The target is a short-chain dehydrogenase/reductase (SDR) from the leotiomyceta fungi, and the sequence used here may be a single domain of the protein.

Target sequence: MPFPYRKVLVLGATSGIGRALASRFIAEGSRVVVVGRRQDRLDDFVAQHGADKAAGFQFDLSRIPDLPAFAARVGAAHPDLDCVLVNQGVQRILDFSKPDTVAMDDVAAEMTVNYLSAVALTRAFLPLLQQKSAPTTLM

The site spans the target's N-terminal loop, the largely hydrophobic faces of its helices, and a C-terminal strand with the loop leading into it. The binder is a 76-residue minibinder.

Starting binder sequence: FRAILLAALELGFKVEKVVEAEWDGKFTVFVARLRKGGKPPTYVVALYLALDDSEESAELKWEAIEEAVEEIQKLQ

Predicted starting complex, target first:
């Protein structure tokens, strides 16, 4: 089966897993819009894949109150988006064999940010995706 | 996953179908088909898996995405 997406917005795409997933979408025939704080890393990704396959969109995804305006800007700039991939969040490597190194405040903050971000992103992007003339995905 | 569906209901979407598929020892995929206003559906996906910063974790998440896309295609 051909991979179904014309253009994928990858939130949290400038490092690690997000960057790898954005590259894999391109390899499967999608165009991608990569989102992150670091313009230099967005530019590097676009240079790696070419402007016909990749575009950067600078935004600080921790700015939750700004997400509705961000979603509107993205939708206007990329009206052919049919998939939003949420790959951003706070990740920490926790070593529970050394319990002094695990702060419960850090664990709680990570869970809160990931949960609030998921709800806020859903509320910001679902209306945009709902308006499309073809099936869309938020993952 | 539940919080995302509640947000969708608040926005006026109907939840038409929910599927859960597990791959033992690897990940679980949830897919919901949502619809509003006679438009084409929007699919919401939750991927549950253990990840670190390794290349193996990136491959595992891609595999989960592929399985989610397969579940979406079954629902279309």
């Amino acid at each position: 089966m051909p991979f179904p997406y014309r253009k994928v917005l990858v939130l949290g795409a400038t490092s690690g897993i997000g960057r790898a997933l954005a590259s894999r979408f391109i390899a499967e025939g999608s165009r991608v819009v990569v989102v992150g704080r670091r313009q230099d890393r967005l530019d590097d990704f676009v240079a790696q894949h070419g402007a016909d396959k990749a575009a950067g969109f600078q935004f600080d995804l921790s700015r939750i109150p700004d997400l509705p305006a961000f979603a509107a800007r993205v939708g206007a700039a990329h009206p052919d988006l049919d998939c939003v991939l949420v790959n951003q969040g706070v990740q920490r490597i926790l070593d529970f064999s050394k319990p002094d190194t695990v702060a419960m405040d850090d664990v709680a903050a990570e869970m809160t940010v990931n949960y609030l971000s998921a709800v806020a992103l859903t509320r910001a992007f679902l209306p945009l995706l709902q308006q499309k003339s073809a099936p869309t995905t938020l993952m | 996953f539940r919080a995302i569906l509640l947000a969708a209901l608040e926005l006026g979407f109907k939840v038409e179908k929910v599927v859960e598929a597990e791959w033992d020892g690897k990940f679980t995929v949830f897919v919901a088909r949502l619809r509003k206003g006679g438009k084409p559906p929007t699919y919401v996906v939750a991927l549950y898996l253990a990840l670190d910063d390794s290349e193996e974790s990136a491959e595992l998440k891609w595999e989960a995405i592929e399985e989610a896309v397969e579940e979406i295609q079954k629902l279309q």

In the starting complex, the binder's first helix lies along the target helix that carries Tyr115, Thr122 and Leu126. Its third strand pairs with the backbone of target Thr136 and Leu138, and its second helix runs from target Ile17 past Leu21 and Phe25 to the target's N-terminus.

All structures and binding effects described here are computational predictions, not laboratory measurements. Each trial makes one or more substitutions in the parent, meaning the best design so far, and is compared with it.

## Trial 1: D52F

D52F appears inconsequential for predicted binding. Asp52 sits in a binder loop and only grazes target Ile17. Phe52 rests against target Ile93, and binder Tyr43 gains a contact with target Thr137. An aromatic ring suits an isoleucine neighbour, but a contact made from a loop at the rim may be worth little. The starting design remains the parent.

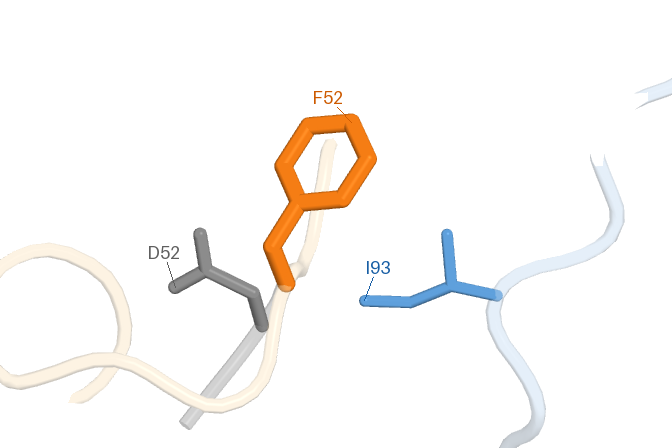
D52F beside target Ile93, with the old side chain in gray, the new one in orange and target residues in blue. Each close-up shows one of several predicted models, with close polar atoms joined by dashes; some don't hold up in repeat predictions, and the text doesn't count them.

## Trial 2: D52I

The D52I variant's predicted affinity probably stays level with the parent's. Ile52 finds no lasting partner on the target, and neighbouring binder Leu51 loses its contact with target Ile17. Acidic, aromatic and branched side chains all fare alike at position 52, which suggests that it contributes little. Asp52 stays.

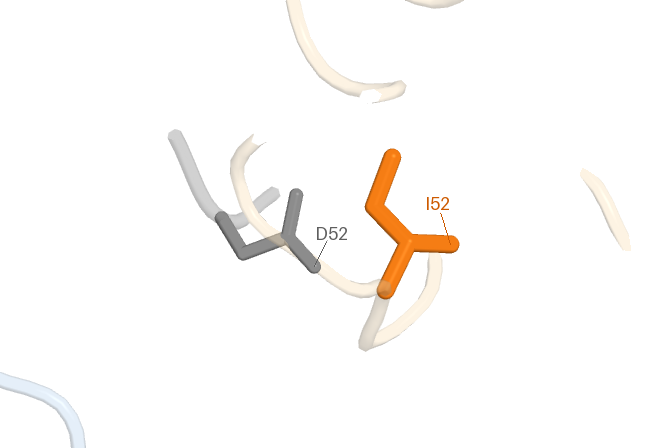
D52I, with the old binder superimposed on the new pose and no target residue near enough to draw.

## Trial 3: E66Q

The E66Q variant is predicted to associate with the target about as readily as the parent. Glu66, on the binder's second helix, lies near the similarly negative target Glu28. Neutral glutamine removes that pairing but forms no stable contact of its own, and binder Val69 slips off target Phe3. The repulsion may be weak, or its relief may be offset by the lost packing. The substitution is dropped.

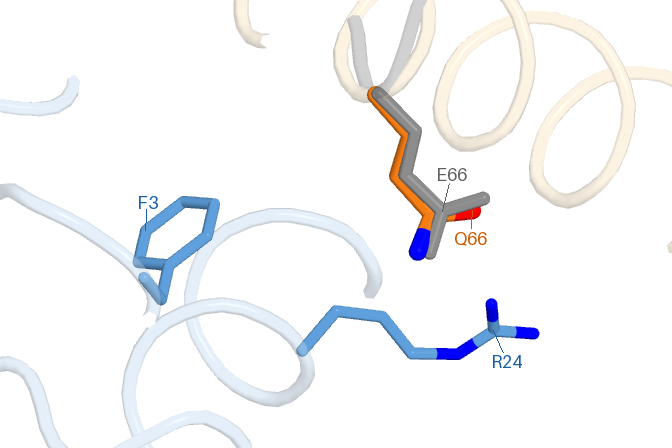
E66Q, shown with target Phe3 and Arg24.

## Trial 4: V44I

V44I seems to make no real difference to modelled binding. Val44, on the binder's third strand, only just reaches target Leu126 and Leu138. With an extra carbon, isoleucine settles against Leu126, and binder Tyr43 picks up target Thr137. The chemistry is compatible, yet added contacts do not automatically improve a design. The parent keeps Val44.

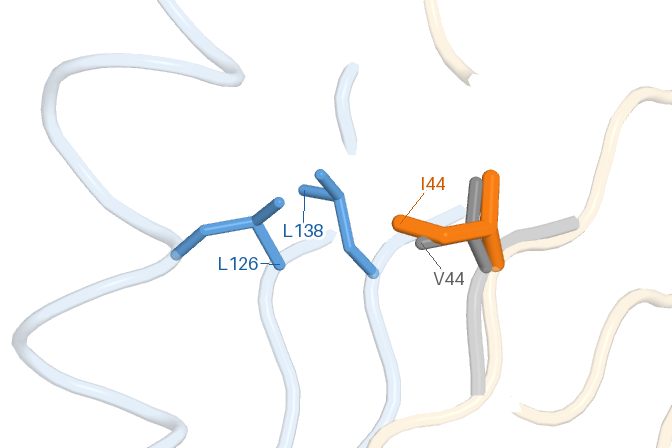
V44I alongside target Leu126 and Leu138.

## Trial 5: A58S

With A58S, computed affinity remains close to the parent's. The methyl group of Ala58, on the binder's second helix, sits against target Ile17. Serine adds a hydroxyl and only skims target Ile17, Ala20 and Leu21. This nonpolar patch seems to tolerate a small polar residue without rewarding it, and Ala58 is retained.

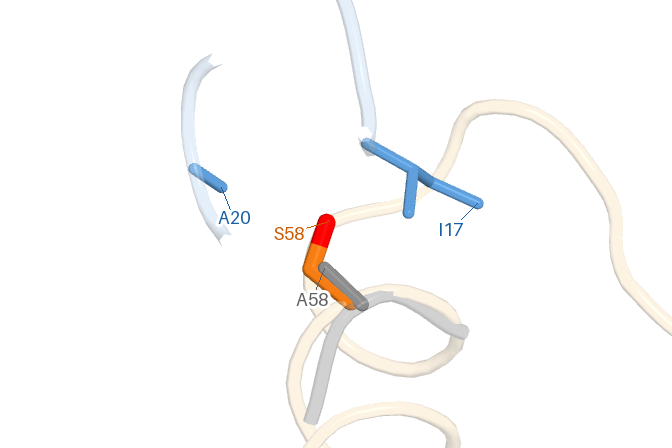
A58S near target Ile17 and Ala20.

## Trial 6: L34F and L51F

The variant with L34F and L51F is expected to associate less readily than the parent. On the binder's second strand, Phe34 presses against target Leu126, which Leu34 hardly reaches. In the binder loop, Phe51 meets target Ile17 just as Leu51 does. Elsewhere, binder Ala7 replaces Ile4 against target Thr122, and the backbone of binder Pro40 gains a hydrogen bond to target Gln130.

These contacts do not explain the decline. The larger rings may be awkward to accommodate, but neither can be blamed separately. Both are discarded.

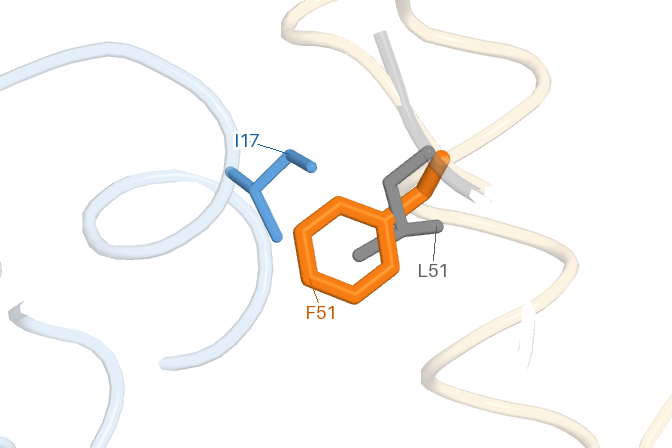
L51F next to target Ile17.

## Trial 7: W62Y

W62Y appears neutral for predicted binding. Trp62, in the middle of the binder's second helix, spreads across target Phe3, Leu21, Arg24, Phe25 and Glu28. The smaller tyrosine keeps all of these except Phe3. Meanwhile, binder Ile65 gains target Phe25, and binder Glu66 is no longer close to target Glu28. Either aromatic ring seems able to cover this surface, and the parent keeps Trp62.

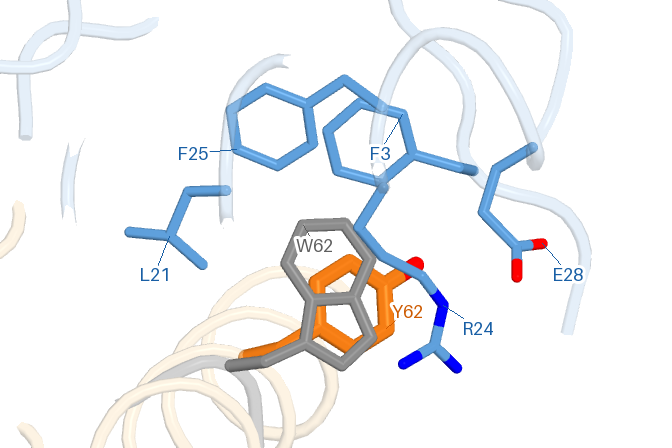
W62Y among target Phe3, Leu21, Arg24, Phe25 and Glu28.

## Trial 8: V69I and Q73R

With V69I and Q73R, predicted affinity rises above the parent's. Both positions lie late in the binder's second helix, facing the target's N-terminal loop. Val69 touches target Phe3 and Pro4, and the longer isoleucine extends that hydrophobic contact to Tyr5. Arg73 lies against target Met1, as Gln73 does, and also donates a hydrogen bond to the backbone of target Pro2.

Arginine's long reach suits a loop with exposed carbonyl groups, and together the substitutions plausibly hold this loop more closely. Their separate contributions are unknown. Both are carried forward into the new parent.

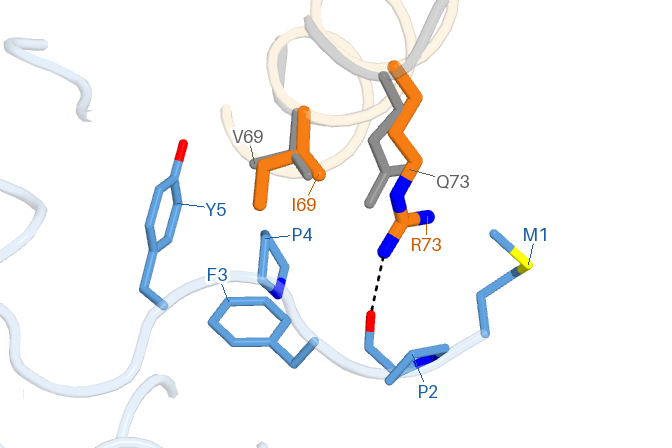
V69I and Q73R with target Met1, Pro2, Phe3, Pro4 and Tyr5.

## Trial 9: Q76L

The Q76L variant is modelled as associating less readily than its parent. Gln76, the binder's last residue, brushes target Pro135, whereas leucine makes no persistent target contact. So small a change in contacts hardly accounts for the result, although leaving a hydrophobic side chain exposed at the chain's end may be unfavorable. Gln76 stays.

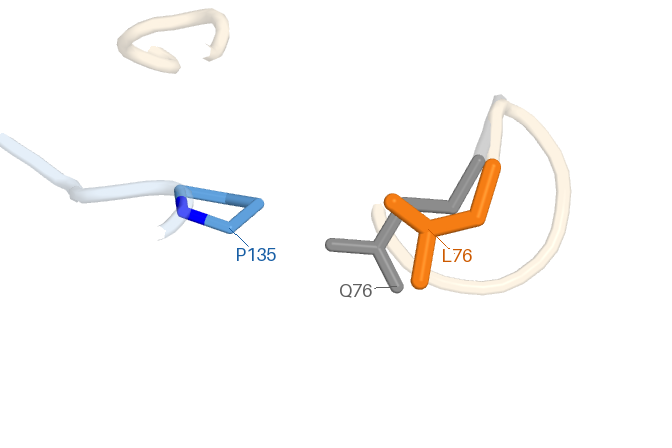
Q76L, shown with target Pro135.

## Trial 10: K39R

K39R appears to leave computed binding much as it was. Lys39, in the loop before the binder's third strand, has only glancing contact with target Gln130 and Gln131. Arginine lies against Gln131 and hydrogen-bonds to the backbone of target Gln130, Gln131 and Lys132. Surface hydrogen bonds compete with water, which may explain why these bring no clear gain. The substitution is not adopted.

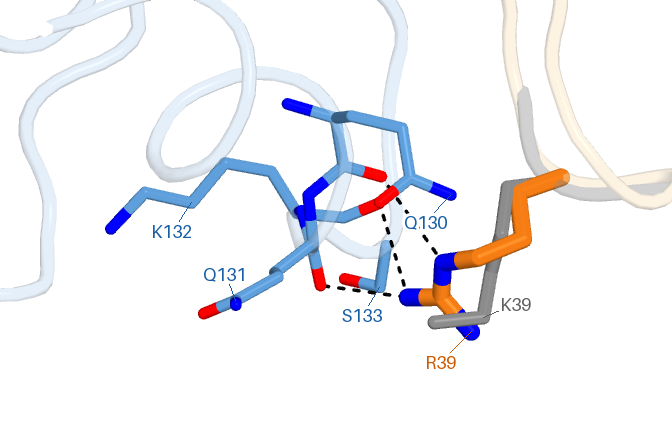
K39R beside target Gln130, Gln131, Lys132 and Ser133.

## Trial 11: S57G

The S57G variant's expected affinity is about level with the parent's. Serine and glycine both sit at the fringe of target Ile17 from this spot early in the binder's second helix. In the variant, binder Asp53 gains a hydrogen bond to the Ile17 backbone. Glycine generally makes a helix less stable, which could cancel any benefit. Ser57 is kept.

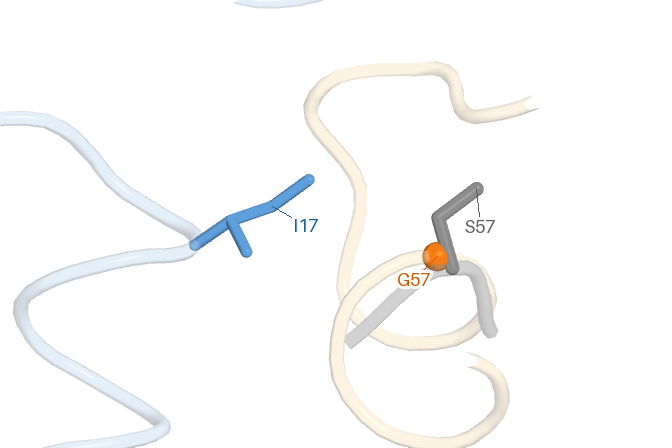
S57G near target Ile17.

## Trial 12: I65V

The I65V variant is predicted to engage the target about as readily as the parent. Ile65, on the binder's second helix, contacts target Leu21 and Met139. Valine keeps Met139 and trades Leu21 for target Phe25, while binder Leu47 also comes against Met139. The hydrophobic cluster seems able to rearrange around a slightly smaller residue. The parent is unchanged.

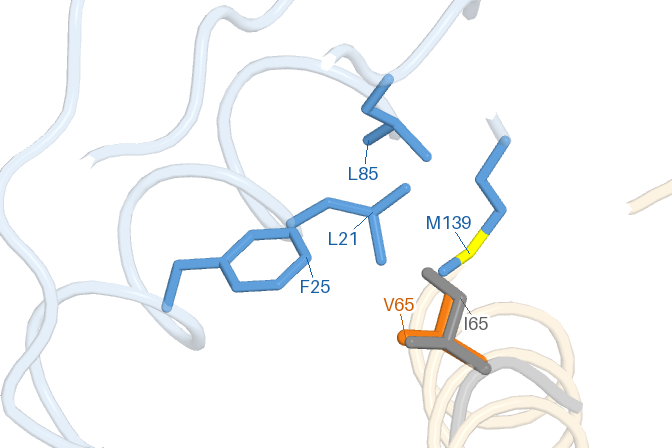
I65V among target Leu21, Phe25, Leu85 and Met139.

## Trial 13: T42I

T42I appears beneficial to predicted binding. Thr42, at the start of the binder's third strand, touches target Leu129 and hydrogen-bonds to target Thr136. Isoleucine gives up that bond and nestles against target Leu126, Leu129 and Gln130. Elsewhere, binder Leu11 loses a contact with target Pro127.

Both side chains are beta-branched and suit a strand, but isoleucine is wholly nonpolar. Covering the target's leucines is probably worth more here than the hydrogen bond. The T42I variant becomes the parent.

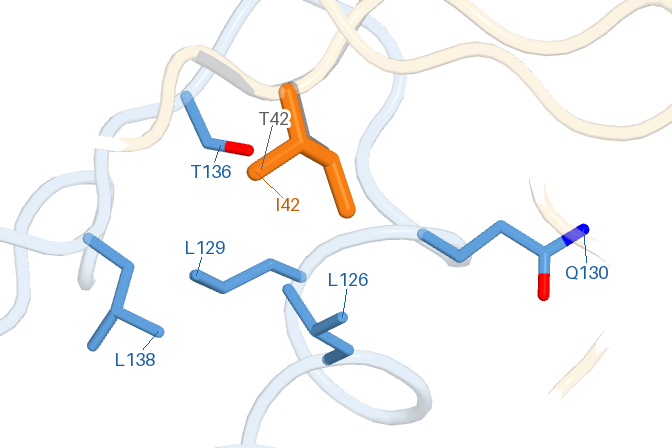
T42I with target Leu126, Leu129, Gln130, Thr136 and Leu138.

## Trial 14: I4Q

The I4Q variant's modelled affinity climbs above the parent's. In the parent, Ile4 on the binder's first helix leans on target Thr122. Gln4 lies against target Ala118 instead, and binder Leu47 gains a contact with target Met139.

Glutamine is generally more comfortable than isoleucine in a helix and in partial contact with water, so it may let the binder seat itself better. The contacts alone do not establish the cause. I4Q joins the parent.

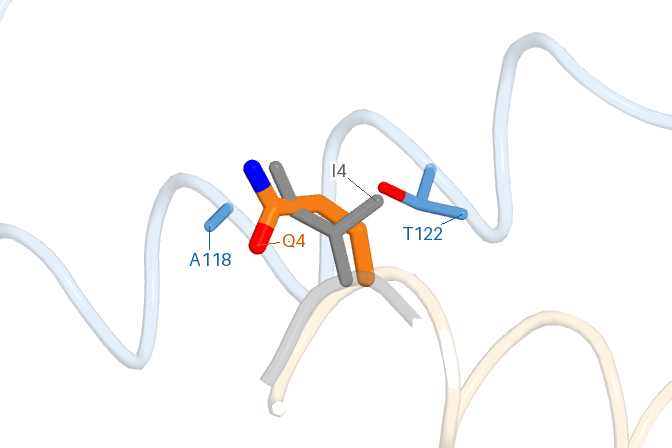
I4Q next to target Ala118 and Thr122.

## Trial 15: K39R

Made in the updated parent, the K39R variant is expected to associate about as readily as that parent does. Binder Lys39 now already rests against target Gln130. Arginine preserves this contact and adds hydrogen bonds to the backbone of target Gln131 and Lys132. As before, extra polar contacts from this loop seem to count for little, and Lys39 remains.

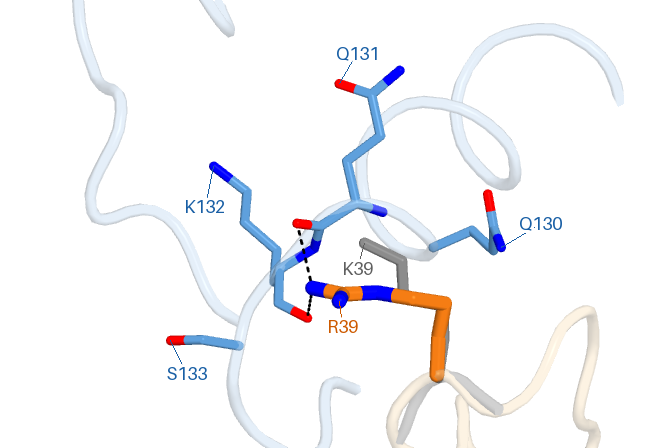
K39R in the updated parent, with target Gln130, Gln131, Lys132 and Ser133.

## Trial 16: L34I and K39R

Together, L34I and K39R appear inconsequential for computed binding. Binder Leu34 contacts target Leu126 in this parent, and its isomer isoleucine does the same. Arg39 stays against target Gln130 and bonds to the target backbone from Gln130 to Lys132. Since K39R alone changes little, L34I is probably close to neutral too. Neither is kept.

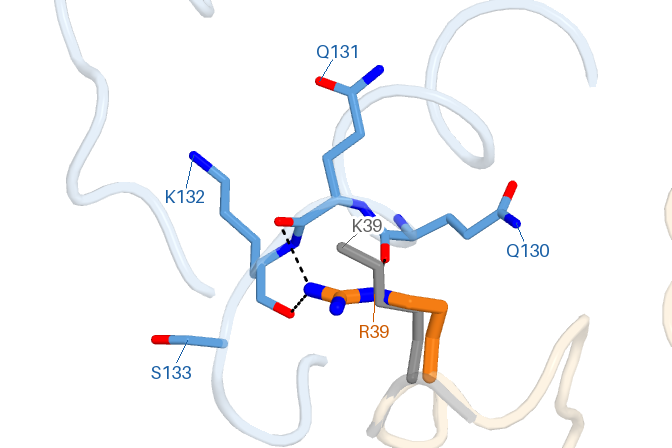
K39R in the paired variant, beside target Gln130, Gln131, Lys132 and Ser133.

## Trial 17: V44L

With V44L, predicted affinity probably holds at the parent's level. Binder Val44 lies just at the edge of target Leu126 and Leu138, and leucine makes fuller contact with Leu138. Binder Gln4 also gains packing and a hydrogen bond with target Thr122. Isoleucine and leucine have each reached a different target leucine without a clear gain, so valine seems sufficient and stays.

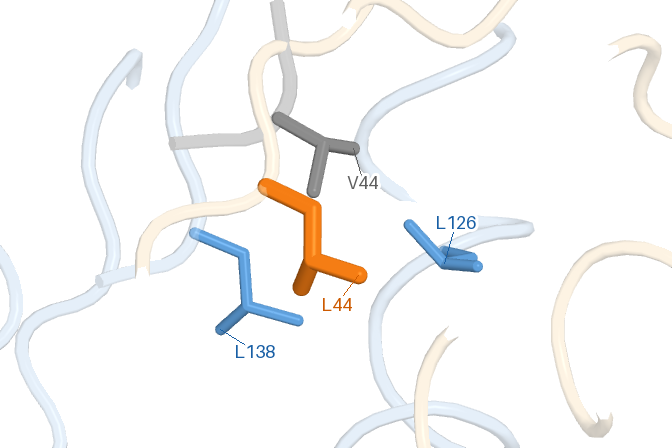
V44L alongside target Leu126 and Leu138.

## Trial 18: L6E and L47F

The variant with L6E and L47F is predicted to associate less readily than the parent. Leu6, on the binder's first helix, lightly touches target Tyr115, while glutamate has no consistent target partner. On the third strand, Phe47 meets target Met139 as Leu47 does. Binder Lys61 loses its hydrogen bond to target Asn87.

The bulkier ring may disturb nearby packing, or the new charge may be poorly placed, and this trial cannot tell which. Both substitutions are set aside.

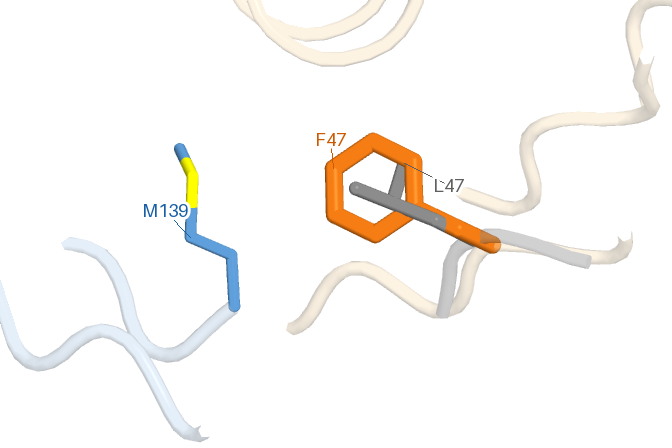
L47F next to target Met139.

## Trial 19: A50N

A50N appears to have little effect on modelled binding. Neither alanine nor asparagine at this binder loop position keeps up a contact with the target, so the new amide presumably has nothing to add at the interface. The parent retains Ala50.

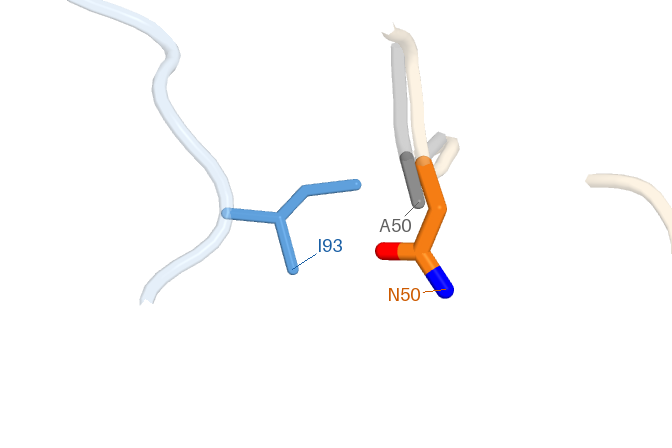
A50N, shown with target Ile93.

## The resulting design

The best design overall is the parent formed in trial 14, which carries I4Q, T42I, V69I and Q73R. It is predicted to bind far better than the starting design, and its interface is modelled with confidence.

Final binder sequence: FRAQLLAALELGFKVEKVVEAEWDGKFTVFVARLRKGGKPPIYVVALYLALDDSEESAELKWEAIEEAIEEIRKLQ

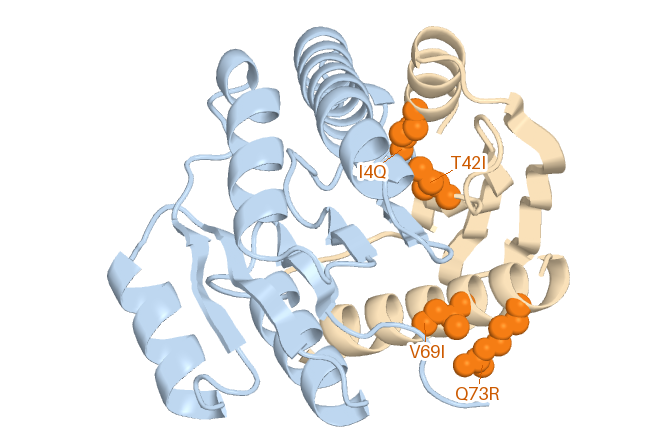
The whole final complex, with the target in pale blue, the binder in pale orange and the side chains changed by I4Q, T42I, V69I and Q73R as orange spheres.

## What this target wants from a binder

The predictions favor a paired strand flanked by hydrophobic packing. Binder Pro41, Tyr43 and Val45 make the backbone hydrogen bonds to target Thr136 and Leu138. Beside them, position 42 does better with nonpolar isoleucine than with threonine, joining binder Leu11, Phe13 and Leu34 around target Leu126. On the binder's first helix, glutamine is preferred to isoleucine at position 4, while Glu10, never varied, forms a salt bridge with target Arg123.

On the binder's second helix, the models accept tryptophan or tyrosine at 62 and isoleucine or valine at 65, over the patch formed by target Leu21, Phe25 and Met139. They favor Ile69 and Arg73 as a pair, offering the target's N-terminal loop a larger hydrophobic side chain and a long hydrogen-bond donor.

The predictions argue against leucine at binder position 76, phenylalanines at 34 and 51 together, and Glu6 combined with Phe47. They are largely indifferent to the substitutions tried at loop positions 39, 50 and 52, and to a larger aliphatic residue at 44, even where these add contacts.